Minibinder mutations against Luciferase domain-containing protein

The target was Luciferase domain-containing protein: MMEESASEVAKRELLNWPGVTVHDHRFGGLEFRVNGREMGHIHGDELADLPLPKDISRKLIAQGKVSPHHFIPQSGWISYYINGTADIPGLIELFRMQYERMTSYGKKSKSAPATTPVSSAQTP

The starting design was a 90-residue minibinder: PSLEFLKDVAIYYIRRMKVDLIEDYNIKGSPDARKLARKVKKTIKKVRNAKSIEEIFDIAGDFTKWYDALSDIVKAKDIRRRRASGEIPQ

Modelled complex:
Amino acid sequence: MMEESASEVAKRELLNWPGVTVHDHRFGGLEFRVNGREMGHIHGDELADLPLPKDISRKLIAQGKVSPHHFIPQSGWISYYINGTADIPGLIELFRMQYERMTSYGKKSKSAPATTPVSSAQTP
Amino acid sequence: PSLEFLKDVAIYYIRRMKVDLIEDYNIKGSPDARKLARKVKKTIKKVRNAKSIEEIFDIAGDFTKWYDALSDIVKAKDIRRRRASGEIPQ
Repeated sequence: MMEESASEVAKRELLNWPGVTVHDHRFGGLEFRVNGREMGHIHGDELADLPLPKDISRKLIAQGKVSPHHFIPQSGWISYYINGTADIPGLIELFRMQYERMTSYGKKSKSAPATTPVSSAQTP
Repeated sequence: PSLEFLKDVAIYYIRRMKVDLIEDYNIKGSPDARKLARKVKKTIKKVRNAKSIEEIFDIAGDFTKWYDALSDIVKAKDIRRRRASGEIPQ
């Protein structure tokens, strides 16, 4: 109907996160980067692929929320299939986890995400 | 869906795995990063010379096993370094 696609929601949500940019992916679709490094990419509105450390990818696969990557299943890359708008919140959560991992790892106490509520945005 | 297209895809993922390991653990310029770069270069050459899709999967699989072993070493070194600096607890 008039529902937003996964790509439209991802662009709206993720581009609000500090340092995130969107680019055309080489093999089709959209690629999201944080500070120039790829977080993952979305092919059409059906599939997202994200690079993760193997221990994290193994846990997510065991939870049944993601699949091993079709082409390189032992690499830590995972695939998240989108079978309708009900899967979009999980897509955003996956990218948020990746964002927090990529912006916090190696930086221990500085530039913590807004864990303190933003004083200007108490309630929408 | 051609053999040449799959070569391009495999090379893309192999290069991304190199960048990701170097950036995740901030090892640019280290002996481990140089070892990774040499292996990636050799692996890409094998992919370009592959004569079948099956051969591409075999090459990518072998690289992934090797890469996984290196990443474990790099991760362990990073943990030791961060503990020594007080960045994370004992």

However plausible, all structures and binding effects described here were computed, not measured.

The first design, D20→N in binder helix 1, gave a predicted gain in binding. The aspartate had formed a salt bridge with target R37, whereas the asparagine rested against target P51. A neutral amide may have been easier to accommodate beside the nonpolar proline ring. This design became the incumbent.

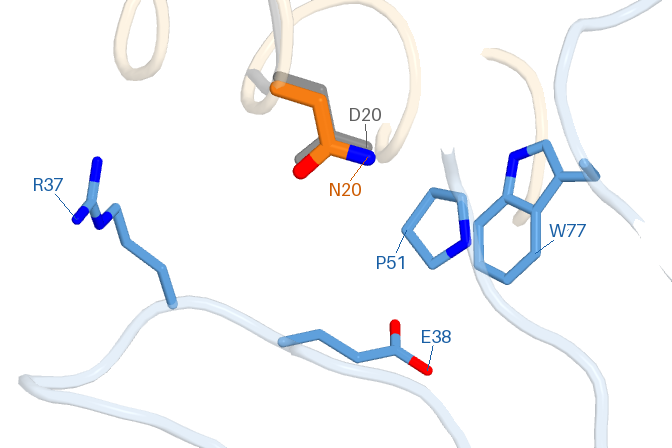
D20→N with target R37, E38, P51 and W77, showing the old side chain in gray, the new in orange and target residues in blue. In every panel, a dashed line is a polar contact in that particular model; the text follows the consensus of the predictions, so the two can differ.

L70→F in helix 3 left predicted affinity about the same. Neither side chain made lasting contact with the target, so the larger ring presumably had nothing to add. L70 was kept.

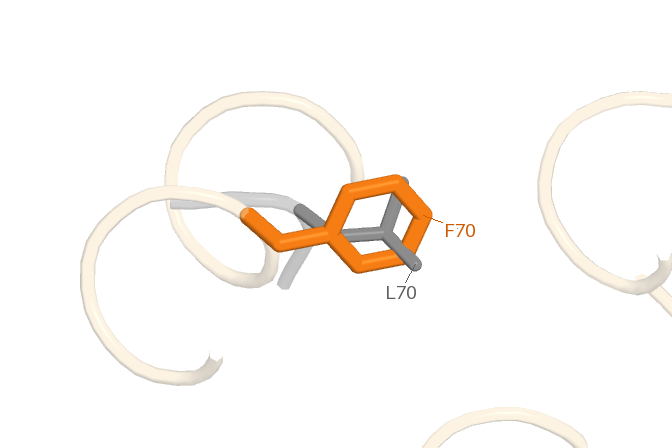
L70→F, with no target residue near enough to draw.

Y13→L + N26→S + A60→E was computed to be strongly unfavorable. Binder Y13 had hydrogen-bonded to target H41 and H69 and lain against I72 and W77. Binder N26, in a loop, had no stable partner, and A60 in helix 3 only grazed target I72. The variant could not be placed reliably, leaving the cause unclear, and was dropped.

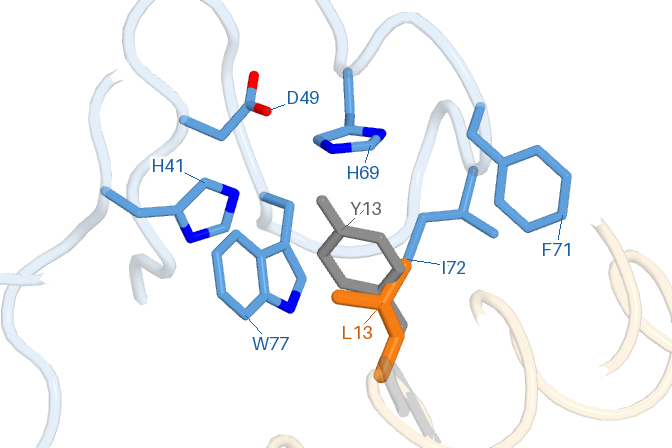
Y13→L overlaid on the earlier pose, with target H41, H69, F71, I72 and W77.

With N20→I + E23→W + R82→G, the binder was less likely to bind, by the model. In helix 1, N20 had touched target P51 and E23 had leaned on target R37, while R82 in helix 3 had no regular contact. Two hydrophobic replacements may have suited the area around that target arginine poorly, but the new pose was too uncertain to tell. The incumbent stayed.

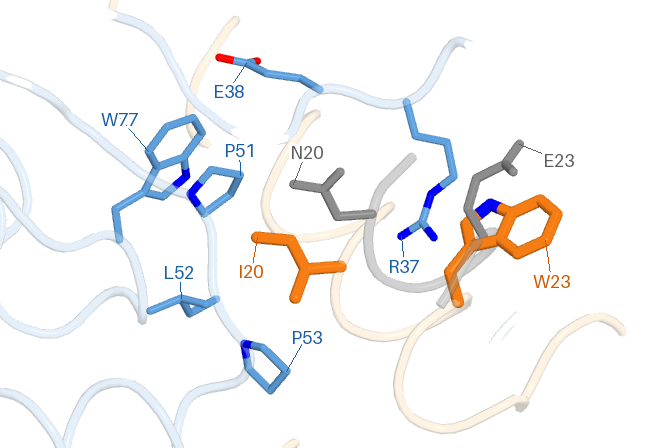
N20→I and E23→W with target R37, E38, P51 and W77.

E23→R was predicted to impair binding and was not kept. The arginine still lay along target R37, but now brought positive charge next to positive charge, and binder N20 lost contact with target P51. Repulsion was the likely explanation.

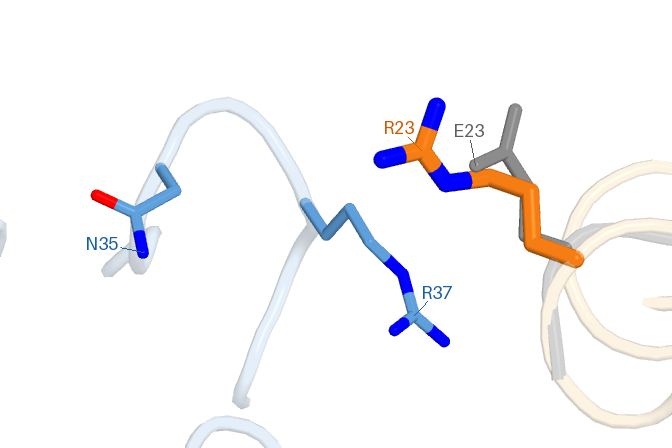
E23→R with target N35 and R37, the old binder overlaid on the new pose.

For R16→K in helix 1, predicted affinity was higher. The arginine had paired with target E38 and touched W77. Lysine kept both partners and added a salt bridge to target E31, suggesting that its compact charged tip fitted better between the two carboxylates. Binder Y13 also reached target F71, and binder Y25 and N26 engaged target Y105. The incumbent now carried N20 and K16.

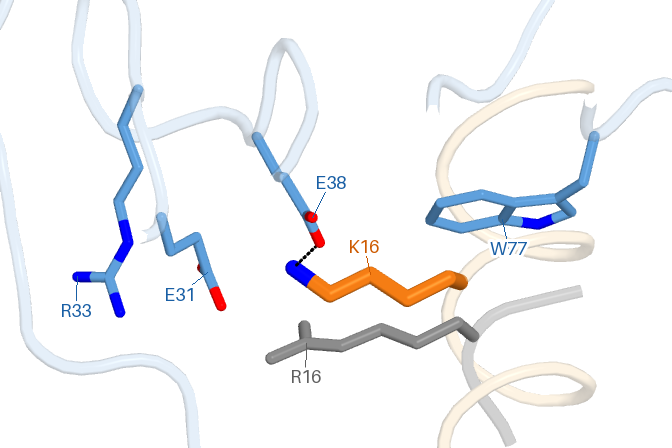
R16→K with target E31, R33, E38 and W77.

D8→L + E23→K + Y25→R, all in helix 1, produced a large predicted loss. Binder D8 had rested on target F27, binder E23 on target R37, and binder Y25 had a backbone hydrogen bond with target Y105. No dependable pose emerged, and the design was discarded. K23 could have been repelled much as R23 apparently was, though the other mutations may have contributed.

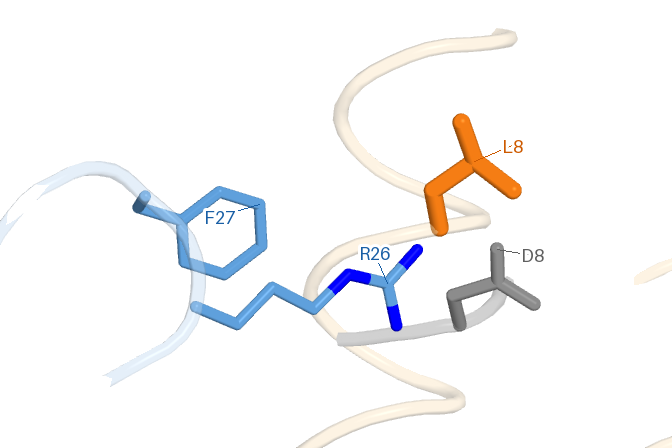
D8→L with target R26 and F27.

Y13→L alone was computed to be roughly neutral. Leucine gave up the hydrogen bonds to target H41 and H69, but stayed against H69, F71, I72 and W77 and gained a backbone hydrogen bond with W77. Binder Y12 added contacts with target E31 and W77, and binder M17 reached that tryptophan too, while the hydrogen bond to target Y105 disappeared. These exchanges seemed to balance, and the incumbent retained Y13.

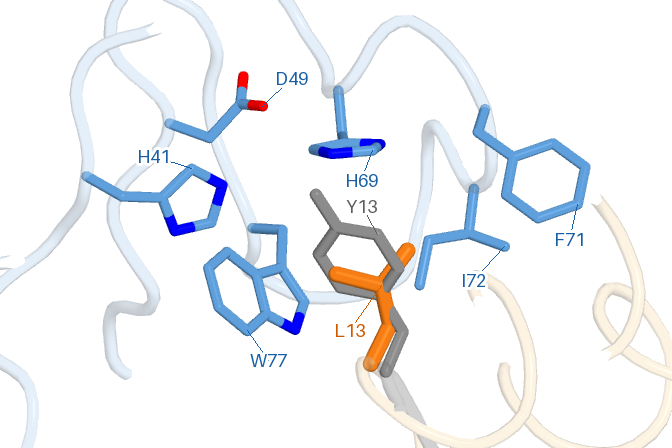
Y13→L with target H41, H69, F71, I72 and W77.

Y12→L + Y25→M + K75→H made binding much less likely, by the model. In helix 1, Y12 had contacted target H25 and F27 and hydrogen-bonded to E38; leucine, lacking the ring and hydroxyl, kept only F27. Binder M25 lost the link to target Y105, and the shorter, mostly uncharged H75 in helix 3 lost the salt bridge to target D55. With losses so widespread, no single mutation could be blamed, and none was kept.

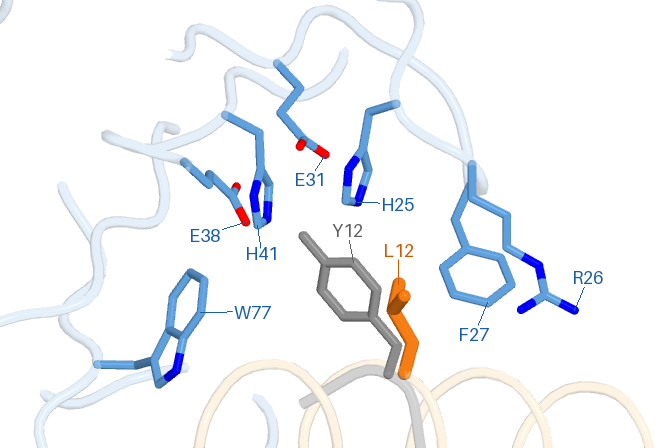
Y12→L with target H25, F27, E31, E38 and W77.

A60→E by itself made little difference to predicted binding. The longer side chain reached from helix 3 onto target F71 and I72, and binder T64 also met that isoleucine. However, binder N20 left target P51 and the hydrogen bond to target Y105 was lost, perhaps offsetting the added packing. The incumbent was unchanged.

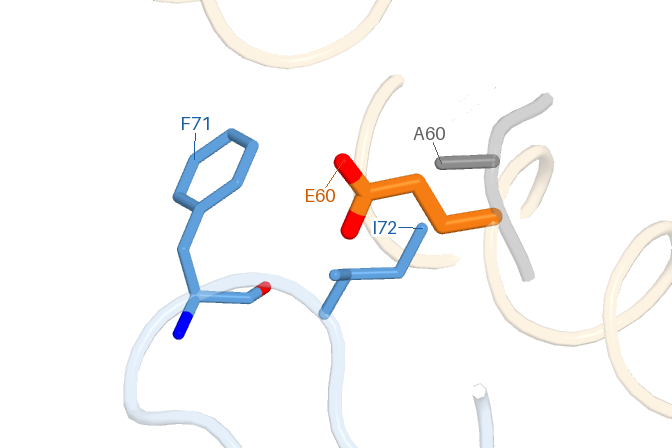
A60→E with target F71 and I72.

D68→Y in helix 3 was predicted to impair binding severely. The aspartate had formed salt bridges with target K54 and R58, which a bulky, neutral ring could not reproduce. The model found no convincing placement for the variant, suggesting that this charge pairing helped anchor the helix. D68 stayed.

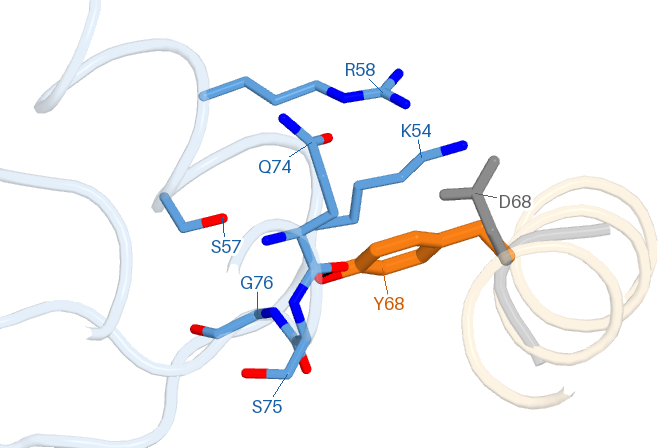
D68→Y with target K54, R58, Q74 and S75.

Predicted affinity was far lower after M17→K in helix 1. Methionine had lain against target S75, whereas lysine found no lasting partner. The binder shifted, separating its V9, N20 and Y25 from target F71, P51 and Y105, respectively. In this sequence, the charged side chain apparently could not replace methionine's packing, and the design was set aside.

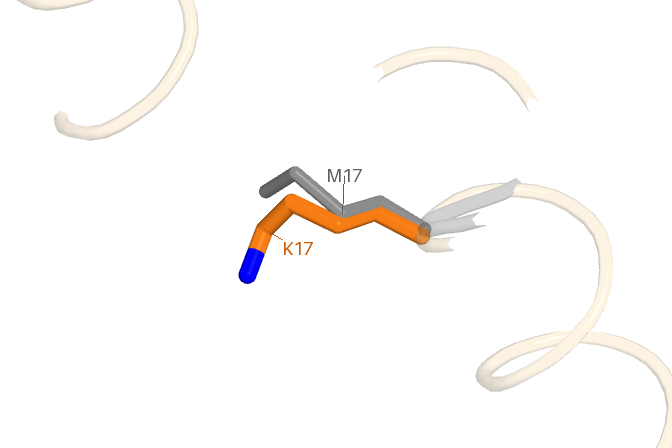
M17→K, the old binder overlaid on the new pose, with no target residue near enough to draw.

V9→P + S71→E + D72→E was computed to be highly unfavorable. Binder V9 had touched target F27 and F71; proline kept only F27 and, lacking an amide hydrogen, may have distorted helix 1. In helix 3, E71 gained a hydrogen bond to the backbone of target K54, but E72 lost the salt bridge to that lysine. Binder F5 also left target F27. The effects could not be separated, and the incumbent stood.

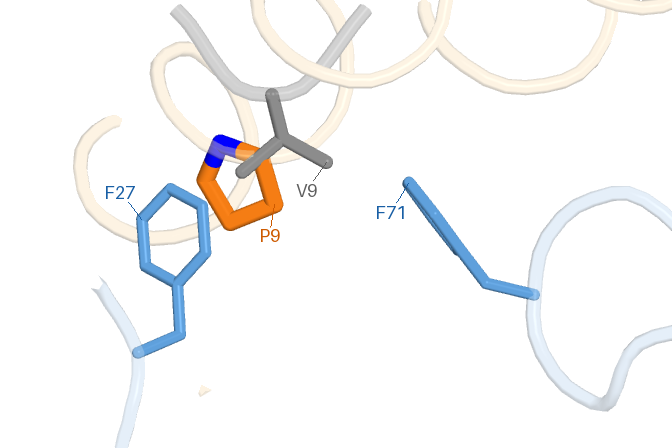
V9→P with target F27 and F71.

Y13→L + M17→K + I56→V gave a large predicted gain and became the incumbent. In a shifted pose, binder L13 nestled among target H69, I72, S75 and W77, with a backbone hydrogen bond to W77, and binder K17 lay against the same tryptophan. Target F71 now met binder P1 and F5 instead of V9 and A10, while binder V9 reached target I72. Position 56 in helix 3 had no stable target contact before or after.

Alone, Y13→L had been neutral and M17→K a large predicted loss. The smaller leucine may have let helix 1 settle where lysine could reach target W77, but I56→V was never tested alone, so the credit belonged to the combination.

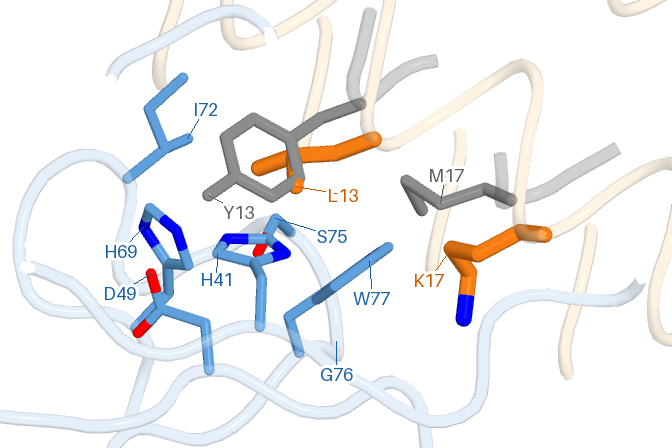
Y13→L and M17→K with target H69, I72, S75 and W77.

L13→Y + D24→Y + D68→E was far less likely to bind, by the model, and was not adopted. It replaced the leucine beside target W77, removed the helix 1 carboxylate that paired with target R37 and R101, and lengthened the helix 3 side chain that paired with target R58. It also recreated the binder's earlier unfavorable combination of Y13 with K17. Without a trustworthy pose, any of these could have mattered.

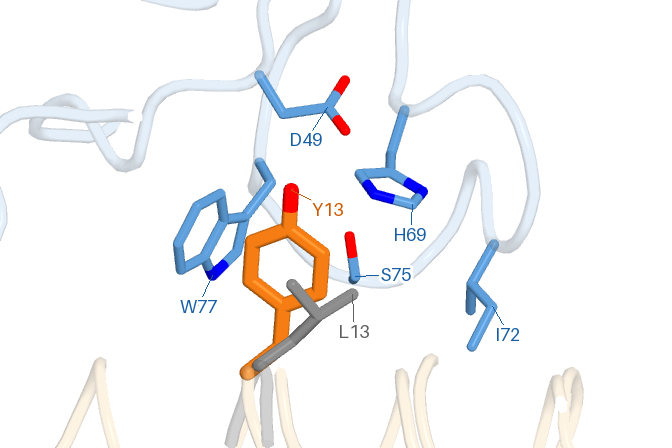
L13→Y overlaid on the earlier pose, with target H69, I72, S75 and W77.

Y25→K at the end of helix 1 brought a large predicted loss. The tyrosine had only brushed target Y105, and the variant's placement was uncertain, so the contacts did not explain the result. The ring may have supported the binder's own fold. Y25 was retained.

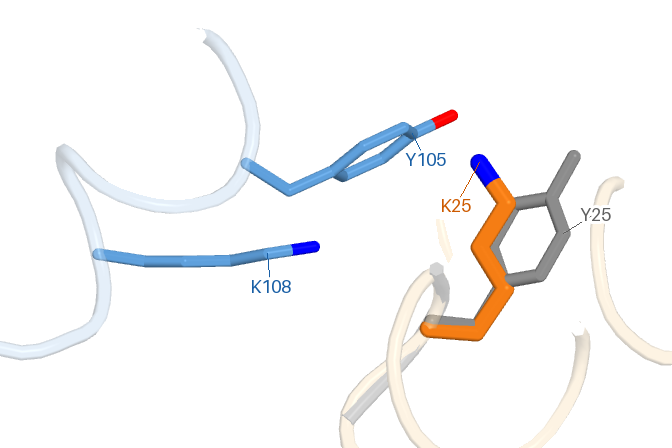
Y25→K overlaid on the earlier pose, with target Y105 and K108.

The best design overall carried Y13→L + R16→K + M17→K + D20→N + I56→V, with a confidently modelled interface and far higher predicted affinity than the start: PSLEFLKDVAIYLIRKKKVNLIEDYNIKGSPDARKLARKVKKTIKKVRNAKSIEEVFDIAGDFTKWYDALSDIVKAKDIRRRRASGEIPQ

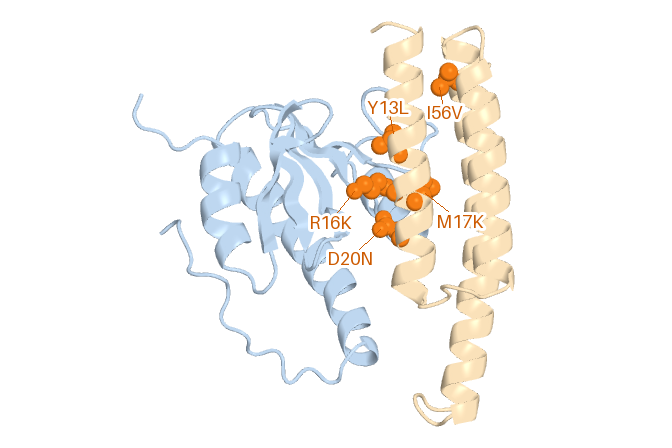
The final complex, with the target pale blue, the binder pale orange and side chains that differ from the start as orange spheres.

The predictions favored a binder whose helix 1 offered nonpolar side chains at positions 5, 6 and 9 to the patch of target F27, F71 and I72. Binder Y12, L13, K16 and K17 gathered around target W77, with the tyrosine hydroxyl and the charge of K16 also engaging target E31 and E38. Lysine at 17 was favored only alongside L13 and V56. Near target R37, the preferred binder residues were a neutral amide at 20 and acids at 23 and 24, the latter also reaching target R101. In helix 3, F57, A60 and T64 met the target loop spanning I72 to S75, acids at 68 and 72 complemented target R58 and K54, and a lysine at 75 paired with target D55.

The predictions argued against positive charge at binder positions 23 and 25 and a bulky neutral ring at 68. Less certainly, because they were tested only alongside other mutations, they also discouraged proline within helix 1 and the loss of binder Y12, D24 or K75.